# Tuning a minibinder against a Sphingomonas OmpA family protein

The binder covers a patch of this Sphingomonas OmpA family protein made of a proline-rich loop, a strand bearing methionines and a phenylalanine, and helical segments with exposed hydrophobic and charged side chains. It is a 63-residue, three-helix minibinder that faces the target with helices 1 and 3.

Target sequence: MLTSFLALLASAQAAAPPAPMMIFFDSGGREIRREWEPVLDEAAKTAAGGTRLRITGHSDRPGSAAVNRRFALGRAQVVADALVARGVPRAALTVVSEGEDNPFVPTADGVREIQNRRVDILPE

Starting binder: MKKSNEDYSLLLVKANLDIFRSGQSEEAKRKMRKILDDAEKELGDEADESLRDQIEFFRRFVA

Modelled complex:
């Protein structure tokens, strides 16, 4: 009987890593459209619980690595600023870019091939 | 009435948040797959570039 209770507690104890939260952007845009605000609200709620957030910008188009990196980082910074405006301490946020032209970066199948204008928010 | 691109985008936002909150439950993933199916069936070529990017990404995410 105790073993059954411990097994139940153990199987509920460790959740799988949370899926990333994502914000998608329009072509060439850095503005967060209103339908994505629930993502910012949830991310701010997660950070208020003491969780750090990794904010990763992704490039949307083939171009020079510098151009792609600039867009990706700019979008990630806009998301970070929106979270700070919601009361998240800057120290809780790590802002990075995945917009470099780097074929060895491990990605999910097809993710590198997607011309995606997005920012991922991942609890750490 | 027929759902718009923005209606489907908001449904996908909510479904992704459900996946996040549930620890990636199969129930939440099935709900997202249904939204993706409905969007493709209802909009087809009328889906704008942003929604097509979302559908392509989320399909792989919940495959």
């Amino acid at each position: 009987m105790l073993t059954s209770f411990l097994a139940l507690l153990a199987s509920a104890q460790a959740a799988a890593p949370p899926a990333p939260m994502m914000i998608f952007f329009d072509s060439g845009g850095r503005e967060i459209r209103r339908e994505w605000e629930p993502v910012l609200d949830e991310a701010a709620k997660t950070a208020a619980g003491g969780t750090r957030l990794r904010i990763t910008g992704h490039s949307d188009r083939p171009g020079s690595a510098a151009v792609n990196r600039r867009f990706a980082l700019g979008r990630a910074q806009v998301v970070a600023d929106a979270l700070v405006a919601r009361g998240v301490p800057r120290a809780a946020l790590t802002v990075v870019s995945e917009g470099e032209d780097n074929p060895f970066v491990p990605t999910a199948d097809g993710v590198r091939e997607i011309q995606n204008r997005r920012v991922d928010i991942l609890p750490e | 009435m027929k759902k718009s691109n923005e209606d489907y985008s908001l449904l996908l936002v909510k479904a992704n948040l459900d996946i996040f909150r549930s620890g990636q439950s199969e129930e939440a993933k099935r709900k997202m797959r249904k939204i993706l199916d409905d969007a493709e069936k209802e909009l087809g070529d009328e889906a704008d570039e942003s929604l097509r990017d979302q559908i392509e990404f989320f399909r792989r995410f919940v495959a």

The structures here are predictions, and every effect on binding is computed from them rather than measured. Each variant is built on and compared with the incumbent, the best design so far. Mutations are always in the binder.

## 1. R21A+F58Y

Arg21 in helix 1 forms a salt bridge with target Glu42, while Phe58 in helix 3 rests on target Met22 and Phe24. Against the incumbent, the pair is predicted to leave a poorer binder. Ala21 makes no lasting contact, and Tyr58 keeps only Met22. Either the missing charge pair or the reduced aromatic packing could be responsible.

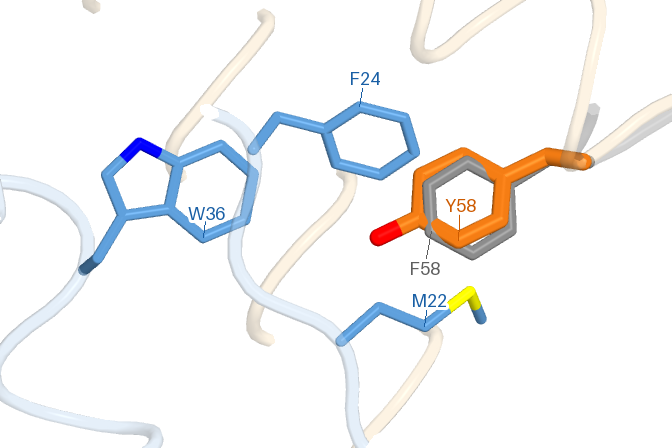
F58Y beside target Met22, Phe24 and Trp36, with the old side chain gray, the new one orange and target residues blue. Dashes in these pictures mark polar contacts in a single prediction; some don't hold up in repeat predictions, and the text doesn't count them.

## 2. V13Y

Val13 in helix 1 sits against target Trp36. With tyrosine there, predicted binding deteriorates sharply, and the model cannot place the binder reliably. A large ring probably does not fit the space that a compact, branched valine fills.

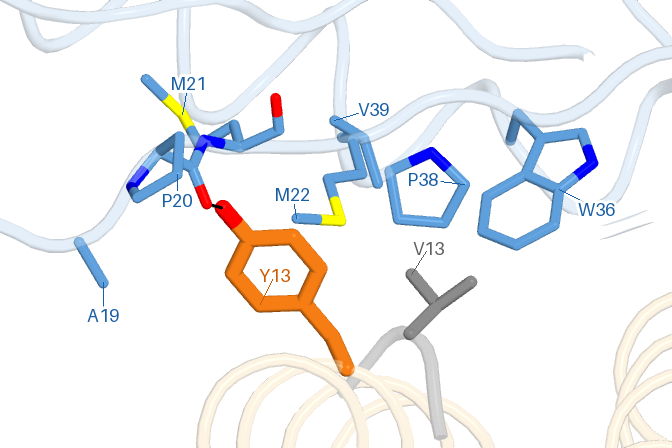
V13Y among target Met21, Met22, Trp36, Pro38 and Val39.

## 3. N16M+R60V

Asn16 in helix 1 only grazes target Pro20, Met21 and Met22, and Arg60 in helix 3 lies against target Gly110 and Ile114. What follows from changing both is a severe predicted impairment. No trustworthy pose emerges, so the contacts cannot tell us which of these polar-to-hydrophobic swaps matters.

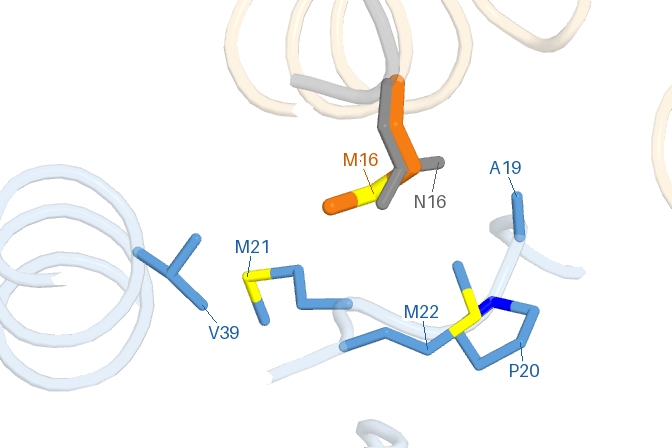
N16M laid onto the earlier design's pose, near target Pro20, Met21 and Met22.

## 4. K14N

Lys14 in helix 1 has no persistent contact with the target. Asparagine gives a better binder in the prediction, so K14N is carried forward. Asn14 has no steady partner either, and the contacts leave the gain unexplained.

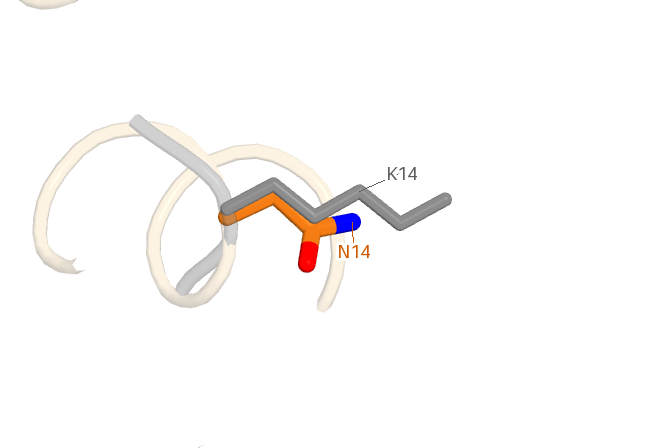
K14N, with no target residue close enough to draw.

## 5. Q54Y+F61Y

Both positions are in helix 3, where Gln54 touches target Phe24 and Trp36, and Phe61 touches target Ala19 and Pro20. In terms of predicted binding, this is an improvement, and both mutations join the incumbent.

Tyr54 packs against and hydrogen-bonds to target Glu35 and Trp36, while Tyr61 moves onto target Met22. Binder Ser50 gains a hydrogen bond to target Asp26, and binder Phe58 reaches Trp36. Tyrosine offers both a flat face and a polar tip, which may suit this mixed surface, but the credit belongs to the pair.

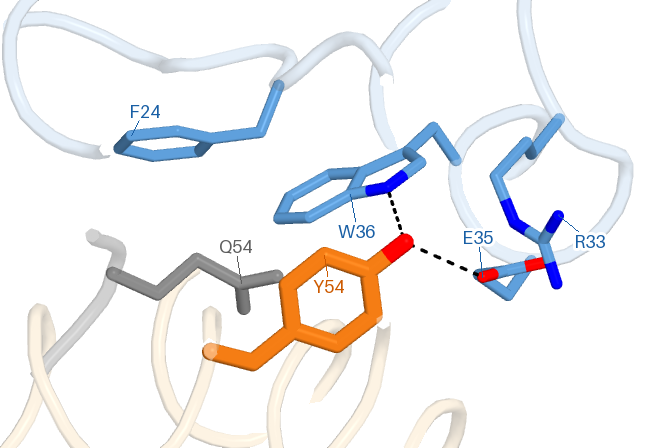
Q54Y near target Phe24, Arg33, Glu35 and Trp36.

## 6. S9Y

Ser9 in helix 1 touches target Glu35. With S9Y, predicted affinity worsens greatly. Tyr9 reaches target Arg33 as well as Glu35, but binder Tyr54 loses its hydrogen bonds and binder Phe58 comes off target Trp36. The added bulk seems to disturb more useful contacts than it creates.

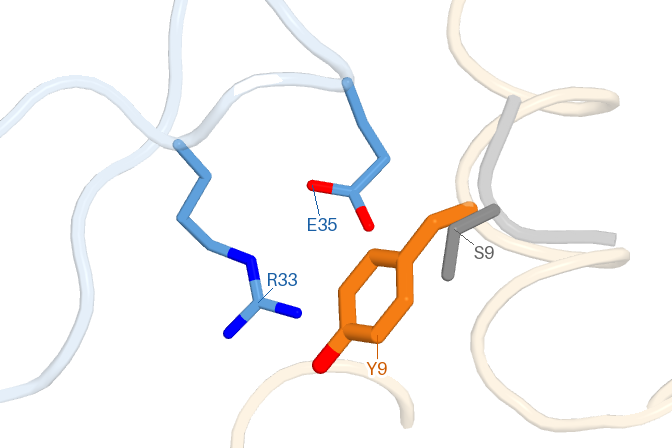
S9Y beside target Arg33 and Glu35.

## 7. Y54F

This mutation removes the hydroxyl from Tyr54, which hydrogen-bonds to target Glu35 and Trp36. It is predicted to leave the binder weaker than the incumbent. Phe54 lies against target Phe24 and Trp36 without those bonds, and binder Ser50 and Phe58 lose their respective contacts with target Asp26 and Trp36. A wholly nonpolar side chain may be a poor match for this partly polar spot.

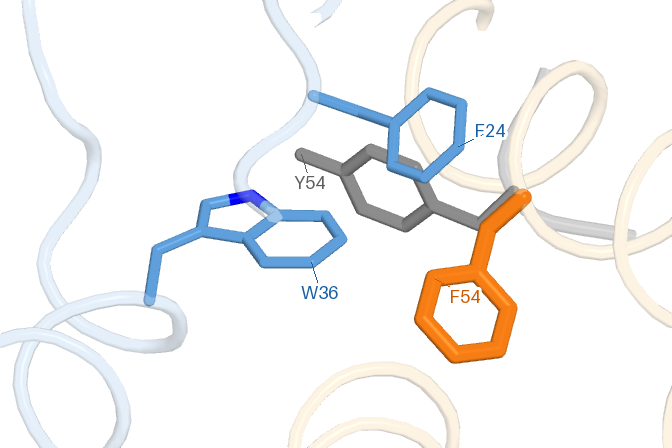
Y54F near target Phe24 and Trp36, with the old binder laid onto the new pose.

## 8. F20S+D53E

Phe20 in helix 1 covers target Met21, Glu42 and Pro123. Asp53 in helix 3 touches target Ile114 and forms a salt bridge with target Arg117. With both mutated, computed binding holds steady, and the incumbent stays.

Glu53 preserves both contacts, as one might expect of another acid. Ser20 gives up the ring's packing but hydrogen-bonds to the backbone of target Ala19 and Pro20, which may compensate.

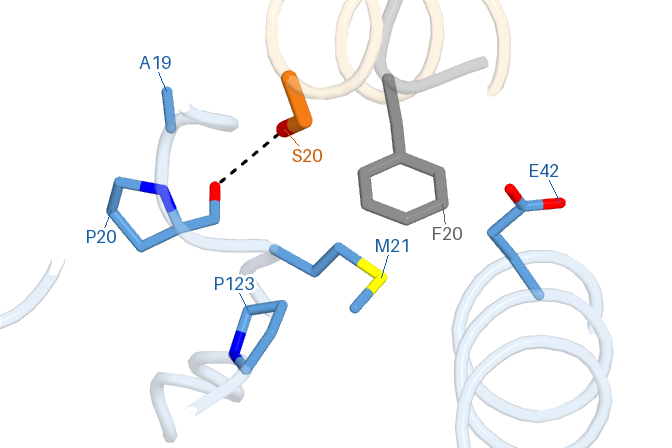
F20S near target Ala19, Pro20, Met21, Glu42 and Pro123.

## 9. F58Y

Phe58 now rests on target Trp36, and this time it is mutated alone. The predicted result is impaired binding. Tyr58 merely brushes target Phe24 and Trp36, suggesting that a hydroxyl keeps the ring from settling into this hydrophobic spot. It may also account for some of the loss in variant 1.

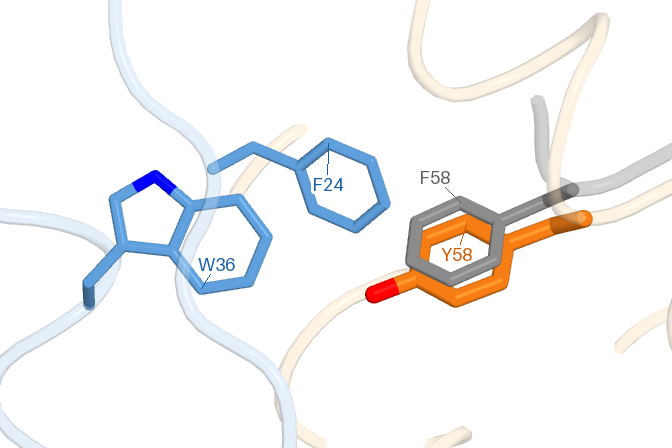
F58Y beside target Phe24 and Trp36.

## 10. L10W

Leu10 in helix 1 lies against target Glu35. Tryptophan makes for a worse binder in the model. Trp10 contacts target Pro38 instead, and binder Ser9 also loses touch with Glu35. The large indole may keep this end of the helix from sitting close.

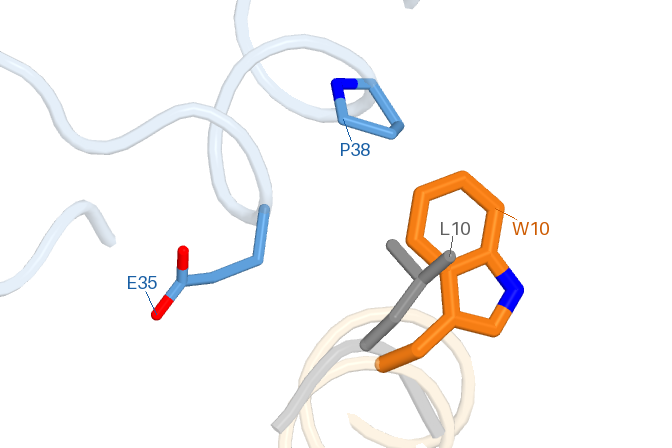
L10W near target Glu35 and Pro38.

## 11. N14K+R21Q

Asn14 just skims target Pro38, and Arg21 holds its salt bridge to target Glu42. For predicted binding, the pair is a step backward. Lys14 skims Pro38 too, while Gln21 meets Glu42 with a neutral hydrogen bond. Losing the charge pair may cost something, but this variant also undoes the helpful K14N, so the effects cannot be separated.

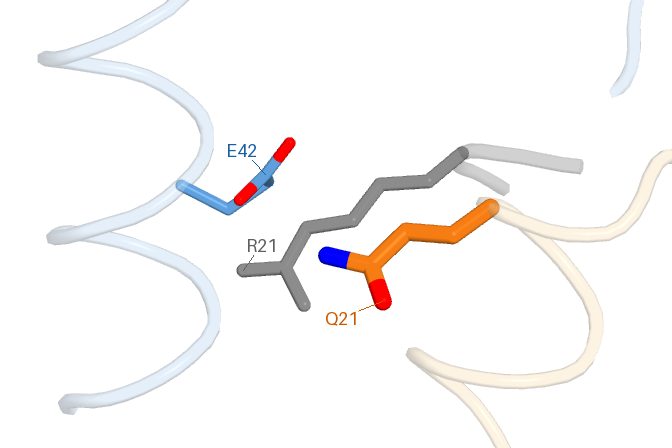
R21Q facing target Glu42.

## 12. N16Q

Asn16 makes only glancing contact with target Met22. With N16Q, predicted affinity improves, and this becomes the incumbent. Gln16 packs against target Met21 and Met22 and hydrogen-bonds to the Met22 backbone. Binder Leu17 also regains Met21, and binder Arg60 trades a salt bridge with target Glu113 for contact with target Val111.

The extra methylene plausibly brings the amide within reach of the strand, though the gain need not come from that bond.

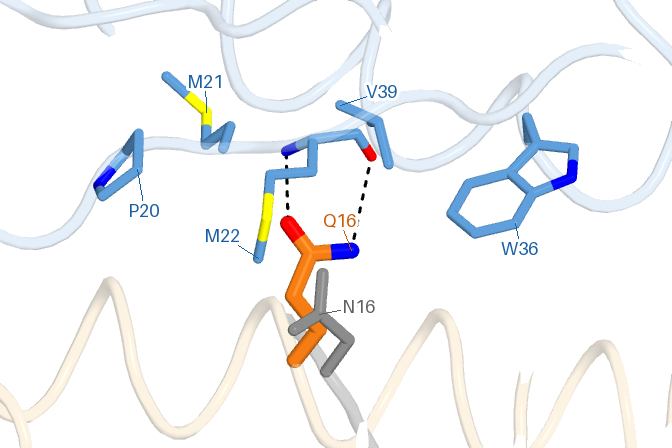
N16Q near target Pro20, Met21, Met22, Trp36 and Val39.

## 13. Y54Q

In the incumbent, Tyr54 touches target Phe24 and Trp36 and hydrogen-bonds to the latter. Restoring glutamine is predicted to leave binding essentially unchanged, so tyrosine stays. Gln54 keeps both packing partners without the hydrogen bond, and binder Glu49 picks up a salt bridge to target Arg117.

That bond is evidently dispensable here, and Tyr61 may have contributed more to variant 5. Since phenylalanine fares worse, position 54 seems to prefer some polarity.

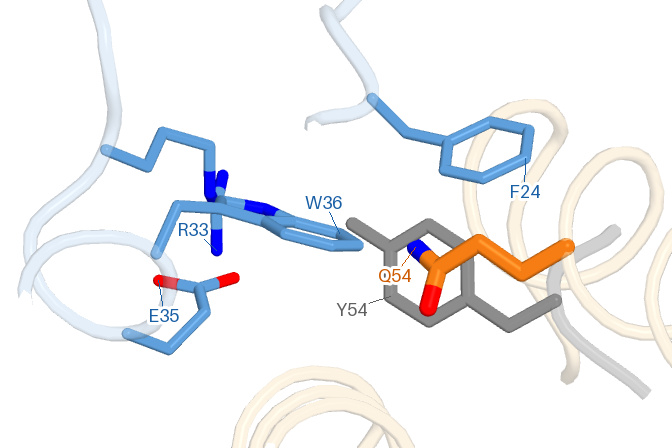
Y54Q near target Phe24, Arg33, Glu35 and Trp36.

## 14. R30E

Arg30 in helix 2 has no regular target partner. After the charge reversal, predicted binding stays level, and the mutation is not kept. Glu30 makes no lasting contact either, consistent with a position outside the interface.

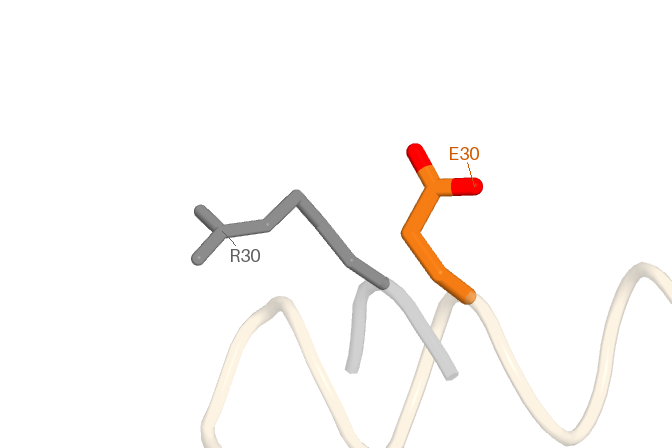
R30E, with no target residue near enough to show.

## 15. R21L+F58Q

Arg21 pairs with target Glu42, and Phe58 leans on target Trp36. Replacing both brings a large predicted impairment. Leu21 still touches Glu42 but cannot complement its charge, and Gln58 hardly reaches target Met22. Binder Tyr54 also loses its hydrogen bond to Trp36. Both swaps look chemically mismatched, although their shares of the loss are unknown.

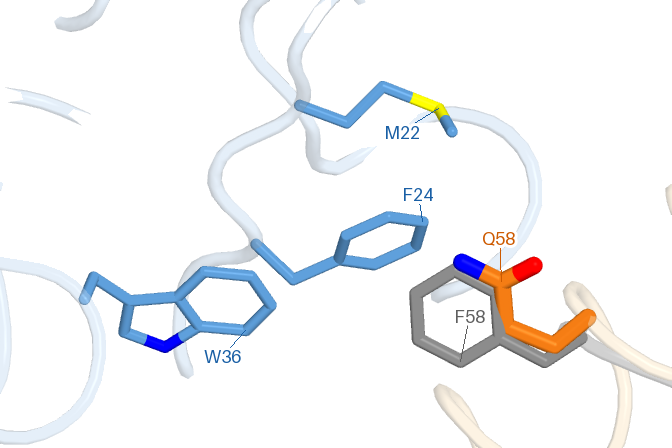
F58Q near target Met22, Phe24 and Trp36.

## 16. Y54F+Y61E

Tyr54 contacts target Phe24 and Trp36, with a hydrogen bond to Trp36, while Tyr61 rests on target Met22. The model gives a worse binder. Phe54 retains only the packing, Glu61 finds no stable partner, and binder Phe58 again leaves Trp36. A carboxylate is probably a poor cover for methionine, but Y54F is unfavorable alone in variant 7 and could explain the result.

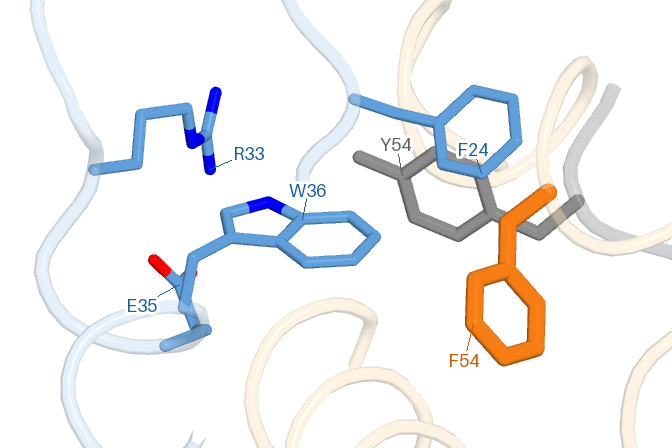
Y54F near target Phe24, Arg33, Glu35 and Trp36.

## 17. Q16A

Gln16 lies against target Met21 and Met22 and bonds to the Met22 backbone. In predicted binding, alanine is neither a gain nor a loss, so Gln16 remains. Ala16 has no steady contact, but binder Phe57 and Tyr61 now reach target Phe104. Those contacts may compensate, or the benefit in variant 12 may come partly from removing asparagine.

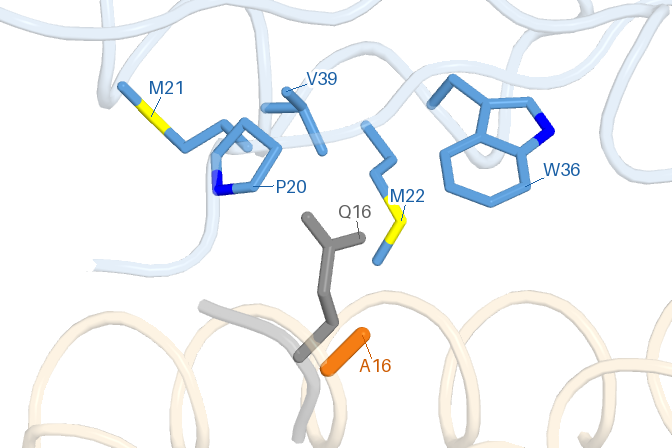
Q16A near target Pro20, Met21, Met22, Trp36 and Val39.

## 18. F20Y

Phe20 sits on target Met21, Glu42 and Pro123. With a hydroxyl added, predicted affinity drops steeply. The binder adopts a different pose, with Tyr20 against target Ala19, Pro20, Pro38, Val39 and Glu42 and hydrogen-bonded to the Pro20 backbone. Since serine is tolerated in variant 8, the likelier problem is the longer ring system's fit rather than polarity itself.

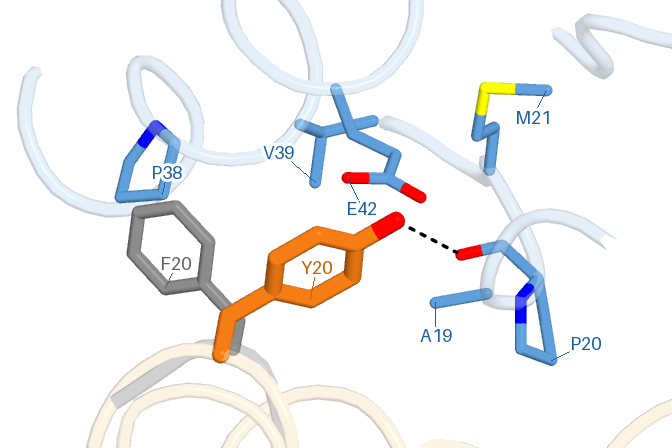
F20Y near target Ala19, Pro20, Met21, Pro38, Val39 and Glu42, with the old binder laid onto the new pose.

## 19. D53I+Y61V

Asp53 touches target Ile114 and pairs with target Arg117, while Tyr61 covers target Met22. Against the incumbent, these mutations are predicted to leave a far poorer binder, with no dependable pose. Losing the salt bridge, losing the ring or placing two β-branched residues in one helix could each contribute.

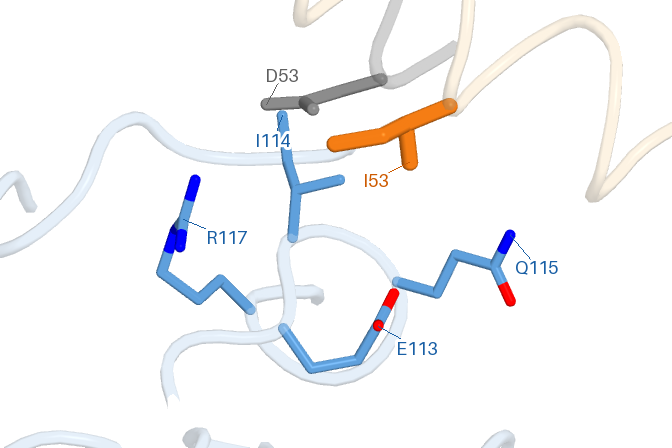
D53I near target Glu113, Ile114, Gln115 and Arg117.

## What the target wants

The best design is variant 12, which carries K14N+N16Q+Q54Y+F61Y. It is predicted to bind far better than the start, with a confidently modelled interface.

Final binder: MKKSNEDYSLLLVNAQLDIFRSGQSEEAKRKMRKILDDAEKELGDEADESLRDYIEFFRRYVA

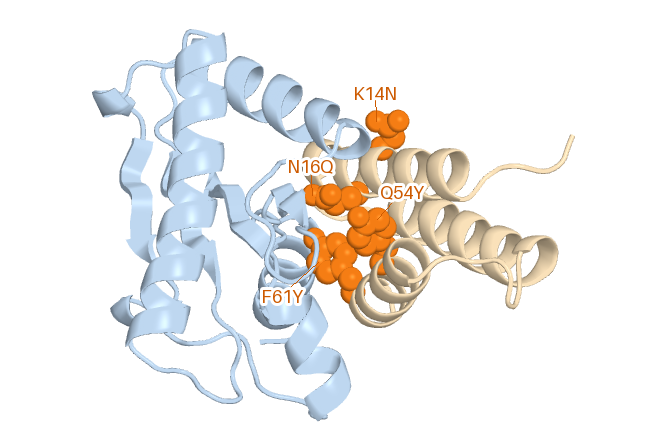
The final complex, with the target pale blue, the binder pale orange and side chains that differ from the start as orange spheres.

The predictions favor modest side chains where helix 1 crosses target Glu35, Trp36 and Pro38. Binder Ser9, Leu10 and Val13 each beat a large aromatic replacement. Further along, binder Leu17 and Phe20 cover target Met21, and Phe20 can give way to serine alongside D53E, but not to tyrosine. Binder position 16 does equally well with glutamine or alanine, and position 14 prefers asparagine to lysine for reasons the contacts do not reveal.

On helix 3, the models favor aromatic packing around target Met22, Phe24 and Trp36. Binder position 58 does best with phenylalanine and position 54 with tyrosine or glutamine. Binder Phe57, never mutated, and Tyr61, changed only in pairs, both cover Met22.

The favored designs also keep two charge pairs: binder Arg21 with target Glu42, and an acid at binder position 53 with target Arg117. Every variant replacing either charge fares worse, though always with a second mutation present.

The main things to avoid, on these predictions, are bulky rings at binder positions 9, 10 and 13, an added hydroxyl on Phe20 or Phe58, and phenylalanine at position 54.